Client: One target aspartate sits among a tyrosine, a leucine and two arginines of my antibody Fv. The target is a PTS EIIA type-4 domain-containing protein from Gemmatimonadota.

Target sequence: MSDGVEQETPVRAIVAGHGTFASGIISAVDQITGRGGQFVAFSNTGLGLDDIQGTLAAALDASHARVIFTDLPAGSCTMAVRRMIRDRPGVLLVTGINLSLLLDFAMQDDADPAHAVQAALDRGRASMVVHGA

Starting Fv, heavy chain (HC) and light chain (LC): VH: EVQLQESGPSLVKPSQTLSLTCSVTGDSITSGLWSWIRKFPGNKLEYMGYILQLGVTIYHPSLKSRISITRDTSKNQYYLQLNSVTTEDTATYYCASIEGDVWGAGTTVTVSS VL: DIVLTQSPATLSVTPGDSVSLSCRASQSVSDDLHWYQQKSHESPRLLIKYATQSVSGIPSRFSGSGSGTDFTLSINSVETEDFGMYFCQQSLRRPRTFGGGTKLEIK

In silico complex, binder last:
């Protein structure tokens, strides 16, 4: 009995955001590495807090993913995830992601989500530099 | 240029199952999020339920025991099934996108003996 | 359930008048409040999304304001085609709910 979610690929993480942010950034990871299949994309378009929270919870349950990436440090996706994971020990939220962060995560096959997330976060932060200043 | 069209019976007897179809053209049903909404006599609107990403279905709590919303991606259609209807289910039934920018024309269903 | 209370229930006006329609939520819906028009024998038409955002193809005389619990739809210089029912709808919390409607009719 399916909850309407059919996943045969081992999904490690969900990416959630506005518009086509999630599908777009996953597409870029896939083009560069061939590893975009680790991610499920979620868009908040047309959805309020309860629907975002409920859909992401279903996606976690169907995929066994332990990490959720969001586009912004605040906003409906991040708010929904923060509320949802209160009762889900071991699920990690990483907000305000960039491509370098997601690439690093995709290339790590570490079984420990907390270690993989921290390494990806460090790489993502380091990738933002100013030239010409 | 997405279009929605409801189809199904206009008359259903009490205790029977109401079954409606929404046909989607101009876009794939998997590219959007879809809902069923009804309007009772007296201009009261009720958001009956909807299909979200990954096929997650959400139902109004008062209908949860007797409603089913499903889809068939090969036919580009989604469906409403409402069991054990009463005269209080007499309404105009609409299919719509979840954003509310596209609606079907509506189909009036009367529940009567 | 979040109850949306629309007032007035009926508003009689002359074309050219400017009007405001009220929607009050029983608890905060943030800005997840949308306005629809429904004319006789037609499907609902989305006018304003997320309290204040314009919708493509909707005349600029329609505007929305408010957040939280108190919302207003404004029609600047009502035209004869504007008569009909107006509904607010919230999408923040389940179940999604509609207001009872305001009928805009010719005086």
């Amino acid at each position: 009995m399916s909850d309407g979610v059919e996943q045969e690929t081992p999904v490690r993480a969900i990416v959630a955001g506005h518009g086509t942010f999630a599908s777009g950034i996953i597409s870029a990871v896939d083009q560069i590495t061939g590893r975009g299949g680790q991610f499920v994309a979620f868009s908040n378009t047309g959805l309020g807090l309860d629907d975002i929270q409920g859909t992401l919870a279903a996606a976690l349950d169907a995929s066994h993913a332990r990490v959720i990436f969001t586009d912004l440090p605040a906003g409906s996706c991040t708010m929904a995830v923060r509320r949802m994971i209160r009762d889900r020990p071991g699920v990690l939220l990483v907000t305000g992601i960039n491509l370098s962060l997601l690439l690093d995560f995709a290339m790590q096959d570490d079984a420990d989500p907390a270690h993989a997330v921290q390494a990806a976060l460090d790489r993502g932060r380091a990738s933002m530099v100013v030239h010409g200043a | 240029e997405v279009q929605l069209q409801e189809s199904g019976p206009s008359l259903v007897k009490p205790s029977q199952t109401l079954s409606l179809t929404c046909s989607v053209t101009g876009d794939s049903i998997t590219s959007g999020l879809w809902s069923w909404i009804r309007k009772f006599p007296g201009n009261k609107l009720e958001y009956m339920g909807y299909i979200l990403q990954l096929g997650v279905t959400i139902y109004h709590p008062s209908l949860k025991s007797r409603i089913s919303i499903t889809r068939d991606t090969s036919k580009n259609q989604y469906y409403l099934q409402l069991n054990s209807v009463t005269t209080e289910d007499t309404a105009t039934y609409y299919c719509a996108s979840i954003e509310g920018d596209v609606w079907g024309a509506g189909t009036t269903v009367t529940v009567s003996s | 359930d979040i109850v949306l209370t629309q007032s007035p229930a009926t508003l009689s006006v002359t074309p050219g008048d400017s009007v405001s329609l009220s929607c009050r939520a029983s608890q905060s819906v943030s800005d997840d409040l949308h306005w629809y028009q429904q004319k006789s024998h037609e499907s609902p038409r989305l006018l304003i999304k997320y309290a204040t955002q314009s919708v493509s193809g909707i005349p600029s005389r329609f505007s929305g304001s408010g957040s939280g619990t108190d919302f207003t739809l404004s029609i600047n210089s009502v035209e004869t085609e504007d008569f009909g029912m107006y509904f607010c709808q919230q999408s923040l919390r389940r179940p999604r709910t509609f207001g009872g409607g305001t009928k805009l009719e010719i005086k």

Consultant: That is D51, numbering sequentially along each chain. Residues marked HC or LC are the antibody's; the rest are the target's. Every structure and binding effect here is computed, and none is measured.

Client: The first trial swaps L to N at HC position 52 and T to S at LC position 52. The leucine rests against D51; the threonine has no stable contact.

Consultant: The pair comes out far behind in the prediction, with no reliable bound arrangement. I suspect the loss of the nonpolar leucine, though the swaps aren't separated.

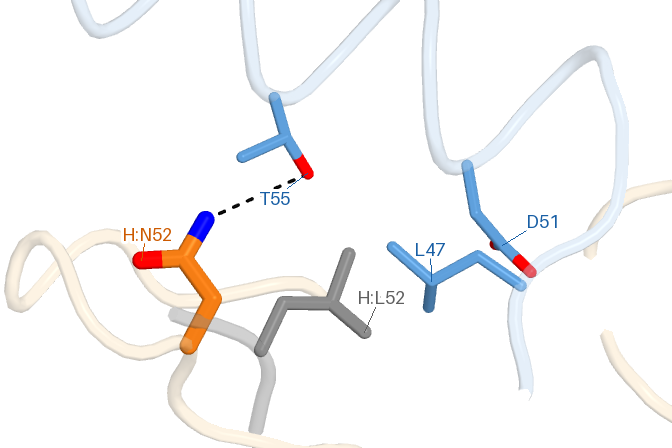
L to N at HC position 52 near target L47, D51 and T55, with the old side chain gray, the new orange and the target blue. Dashes in these pictures mark polar contacts in a single prediction; the text counts only contacts that most of the models share.

Client: What about L to Y at HC position 52, alone?

Consultant: Replacing that D51 contact is predicted to make binding far worse. Again the model cannot place the antibody confidently. Perhaps the spot needs leucine's size and shape, which neither asparagine nor tyrosine matches.

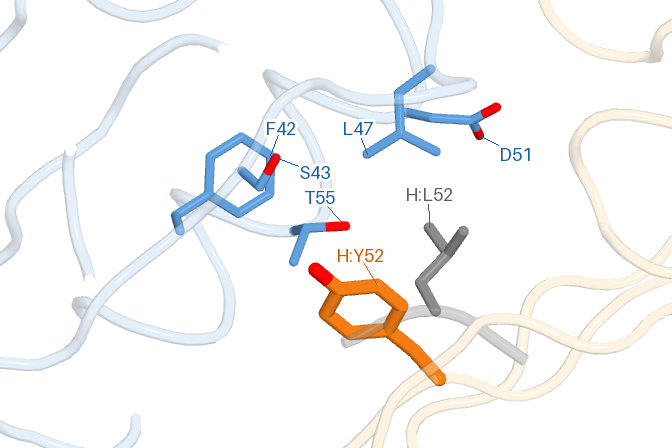
L to Y at HC position 52, laid onto the earlier pose, near target F42, S43, L47, D51 and T55.

Client: And L to F at HC position 54? This CDR-H2 leucine touches V5, V40 and A59.

Consultant: It comes out ahead in the prediction and becomes the incumbent. The ring lies against V40, T55 and A59, and HC Q53 gains a hydrogen bond to the A41 backbone. A broader side chain probably covers this largely nonpolar patch between strand and helix better.

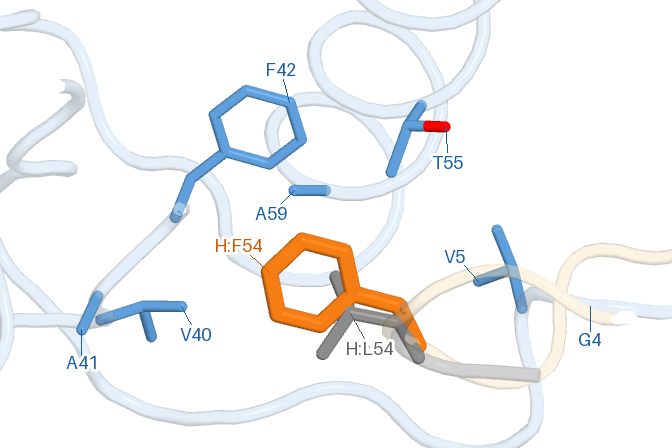
L to F at HC position 54, with target V5, V40, F42, T55 and A59.

Client: Next, F to V at HC position 54, replacing that ring, and D to Y at LC position 32, which grazes L47 and G48.

Consultant: The predicted effect is negative. The tyrosine meets G48 and hydrogen-bonds to S76, but valine only brushes T55 and A58, and the bond from HC Q53 to A41 goes. Valine may be too short, though either swap could be responsible.

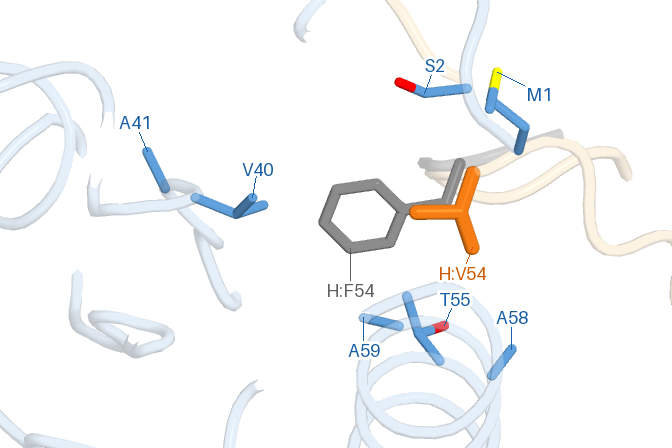
F to V at HC position 54, with target V40, T55, A58 and A59.

Client: How about Y to S at HC position 50 with I to K at HC position 98? The tyrosine presses on D51 and hydrogen-bonds to it; the isoleucine skims T45, G46 and L47.

Consultant: That design is far less likely to bind, by the model, and has no dependable pose. Removing a D51 partner and putting a charge near L47 are both plausible causes.

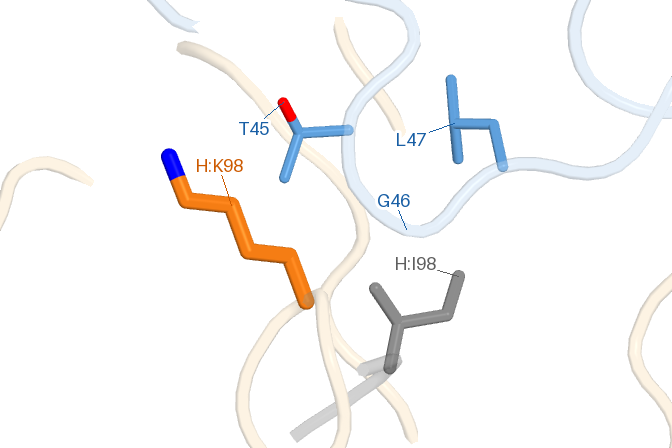
I to K at HC position 98, beside target T45, G46 and L47.

Client: And G to H at HC position 55, where glycine just reaches G4?

Consultant: The prediction is essentially level, so the incumbent stays. Histidine finds no lasting contact, suggesting this position lies outside the working interface.

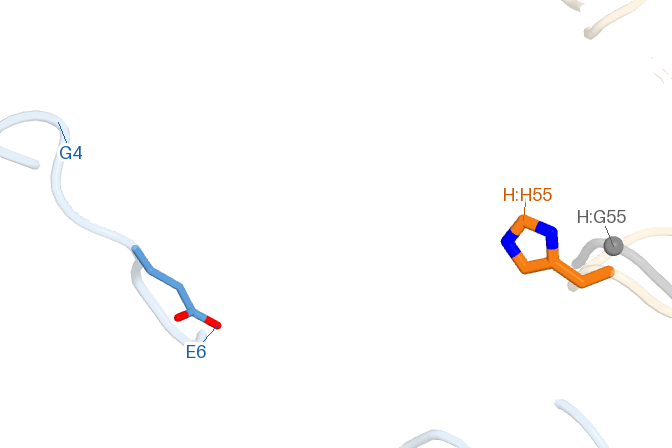
G to H at HC position 55, near target G4 and E6.

Client: What of I to Y at HC position 98 alone, where isoleucine lightly touches the T45 to L47 loop?

Consultant: It is far inferior by the score. Tyrosine contacts G46, L47 and D51, even hydrogen-bonding to D51. But HC E99 shifts from T45 to G46, and the bonds from LC R96 to G46 and HC Q53 to A41 disappear. The bulk seems to unsettle its neighbours.

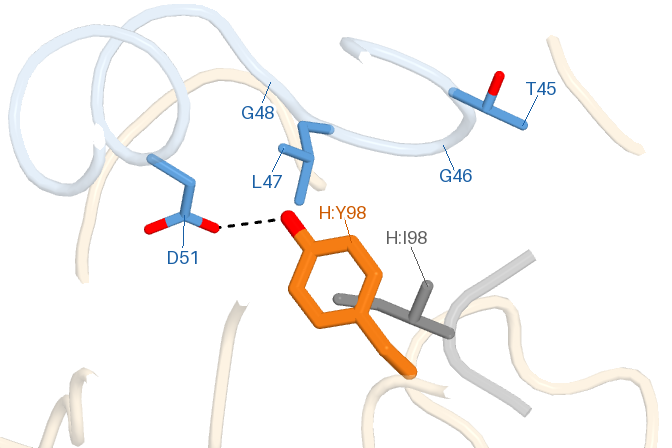
I to Y at HC position 98, with target T45, G46, L47, G48 and D51.

Client: Then L to P at HC position 52 and F to L at HC position 54? These hold D51 and the V40, T55 and A59 patch, respectively.

Consultant: The variant is predicted to bind far worse, with no convincing placement. Leucine at HC 54 allows a pose in the starting design, so proline is the likelier disruptor, perhaps by distorting CDR-H2.

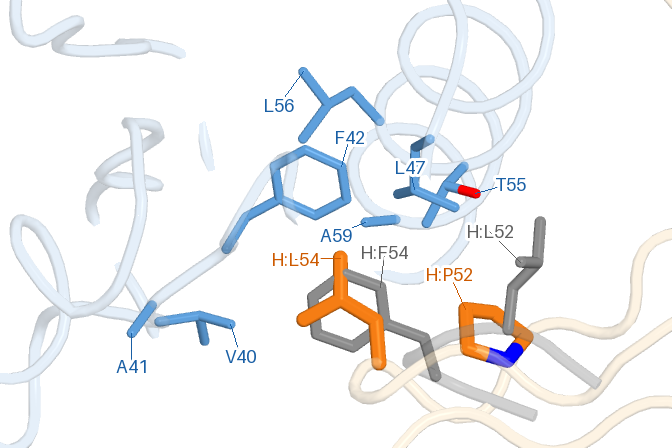
F to L at HC position 54 and L to P at HC position 52, with target V40, F42, L47, T55 and A59.

Client: What does L to Y at LC position 92 do? Its backbone hydrogen-bonds to the backbones of L49 and D50.

Consultant: The predicted effect is about neutral, and the swap isn't kept. Those bonds persist and the ring leans on L49, while HC Q53 loses its bond to S43. A backbone contact probably depends little on the side chain.

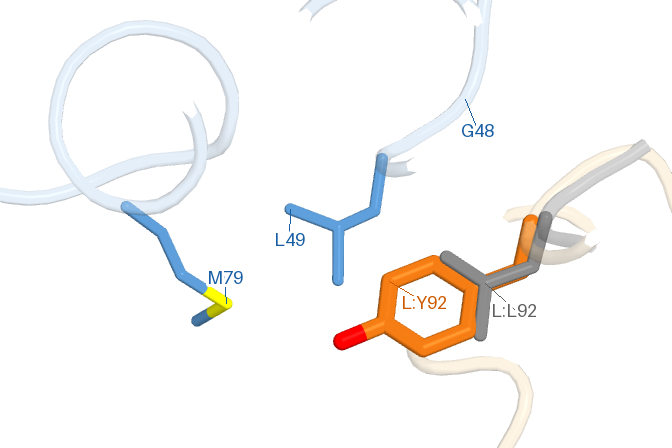
L to Y at LC position 92, near target G48, L49 and M79.

Client: Now I to V at HC position 98, which skims the T45 to L47 loop, and S to I at LC position 91, which shares a backbone hydrogen bond with G48.

Consultant: This pair is more likely to bind, by the model, and is the new incumbent. Valine stays in light touch with G46 and L47. The new isoleucine settles against L47 and G48, and LC Y50 gains a bond to the L47 backbone. Covering L47 with a nonpolar group may help, but the credit belongs to the pair.

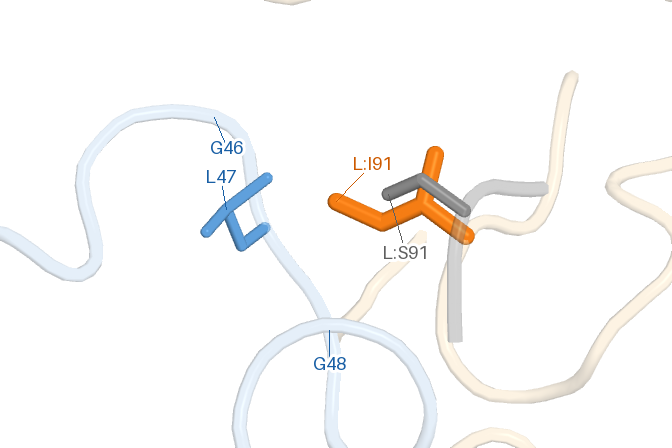
S to I at LC position 91, with target G46, L47 and G48.

Client: Suppose F to L at HC position 54 and I to S at LC position 91, residues that cover the V40 patch and L47 with G48?

Consultant: That comes out far behind in the prediction. Leucine keeps V40 and A59 but misses T55, serine only grazes G48 and D51, and LC Y50 loses its bond to L47. HC V98 evidently cannot make up for the two smaller side chains.

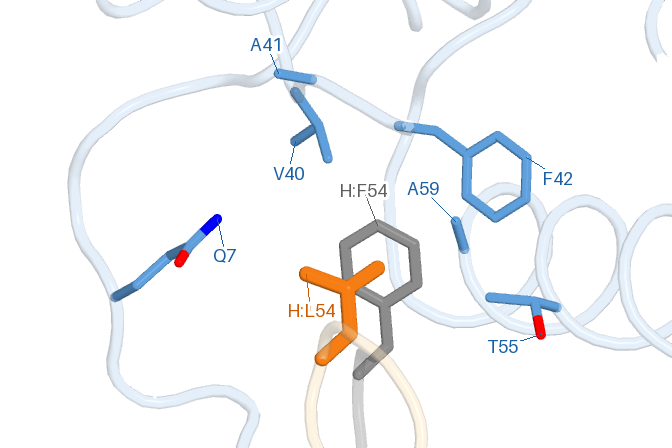
F to L at HC position 54, with target V40, F42, T55 and A59.

Client: And Y to F at LC position 50 with L to Y at LC position 92? The first hydrogen-bonds to the G46 and L47 backbones; the second has its backbone bonds and touches L49.

Consultant: They roughly tie with the incumbent by the score, so it stays. Phenylalanine rests on G46 without those hydrogen bonds, LC 92 keeps its contacts, and HC Q53 lets go of A41. The LC Y50 hydroxyl appears dispensable here.

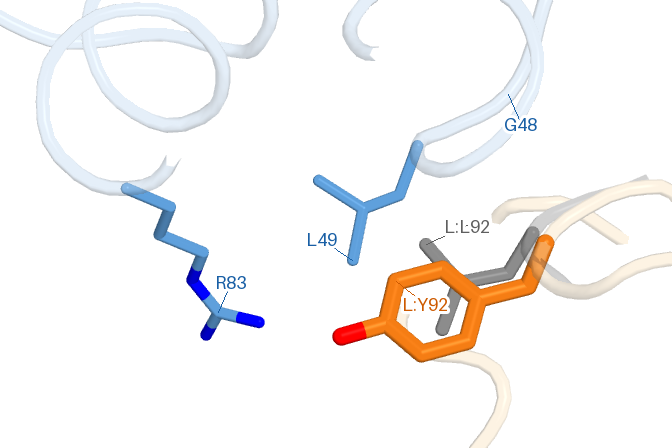
L to Y at LC position 92, near target G48, L49 and R83.

Client: What about F to L at HC position 54, on the V40 patch, with R to S at LC position 93? That arginine salt-bridges D50 but sits near the like charge of R83.

Consultant: The predicted effect is strongly negative. Leucine touches V5 and A59, and serine scarcely reaches D50. Any relief from R83 seems outweighed by losing both ring and salt bridge, whose shares can't be separated.

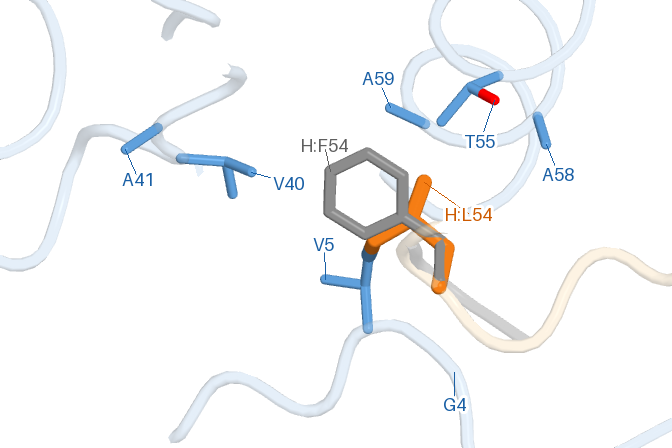
F to L at HC position 54, with target V5, V40, T55 and A59.

Client: And T to I at HC position 57 with I to V at HC position 58? The threonine has no persistent contact; the isoleucine brushes D51.

Consultant: The pair is superior by the score and is kept. HC I57 still has no stable contact and HC V58 still brushes D51, while HC Q53 loses its S43 bond and LC L92 its side-chain contact with L49. The contacts don't explain the gain.

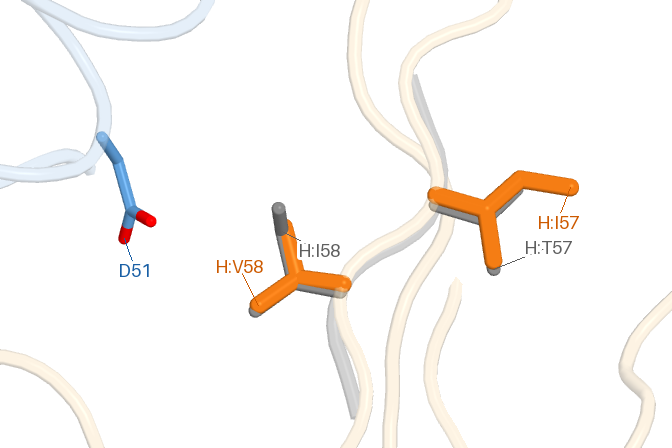
I to V at HC position 58 and T to I at HC position 57, with target D51.

Client: Which design is best overall?

Consultant: That one, carrying HC F54, I57, V58 and V98 and LC I91. It is predicted to bind far better than the start, with a confidently modelled interface.

Final sequence: VH: EVQLQESGPSLVKPSQTLSLTCSVTGDSITSGLWSWIRKFPGNKLEYMGYILQFGVIVYHPSLKSRISITRDTSKNQYYLQLNSVTTEDTATYYCASVEGDVWGAGTTVTVSS VL: DIVLTQSPATLSVTPGDSVSLSCRASQSVSDDLHWYQQKSHESPRLLIKYATQSVSGIPSRFSGSGSGTDFTLSINSVETEDFGMYFCQQILRRPRTFGGGTKLEIK

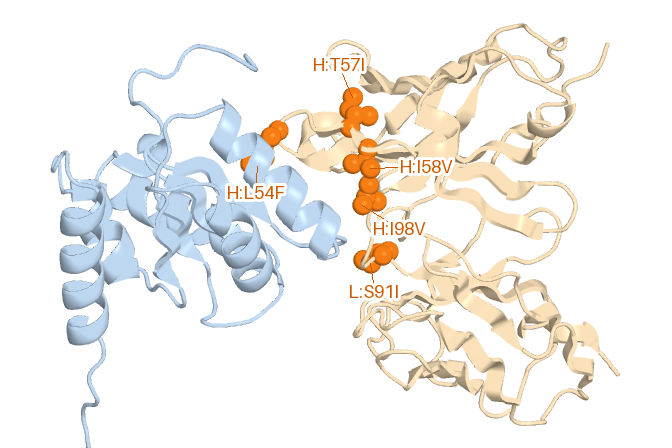
The whole final complex, target pale blue and antibody pale orange, with side chains that differ from the start as orange spheres.

Client: So what does this target want?

Consultant: The predictions favor surrounding its two aspartates. D51 takes a hydrogen bond from HC Y50, packing from HC L52 and salt bridges from LC R94 and R96. D50 pairs with LC R93, while the backbone of LC 92 holds L49 and D50 with either leucine or tyrosine.

They also favor an aromatic ring at HC 54 over V40, F42, T55 and A59 and, as a pair, isoleucine at LC 91 against L47 with compact valine at HC 98. HC I57 and V58 help together, for unclear reasons. Avoid replacing HC L52, putting a large side chain at HC 98 or shrinking HC F54, and be wary of removing partners of either aspartate.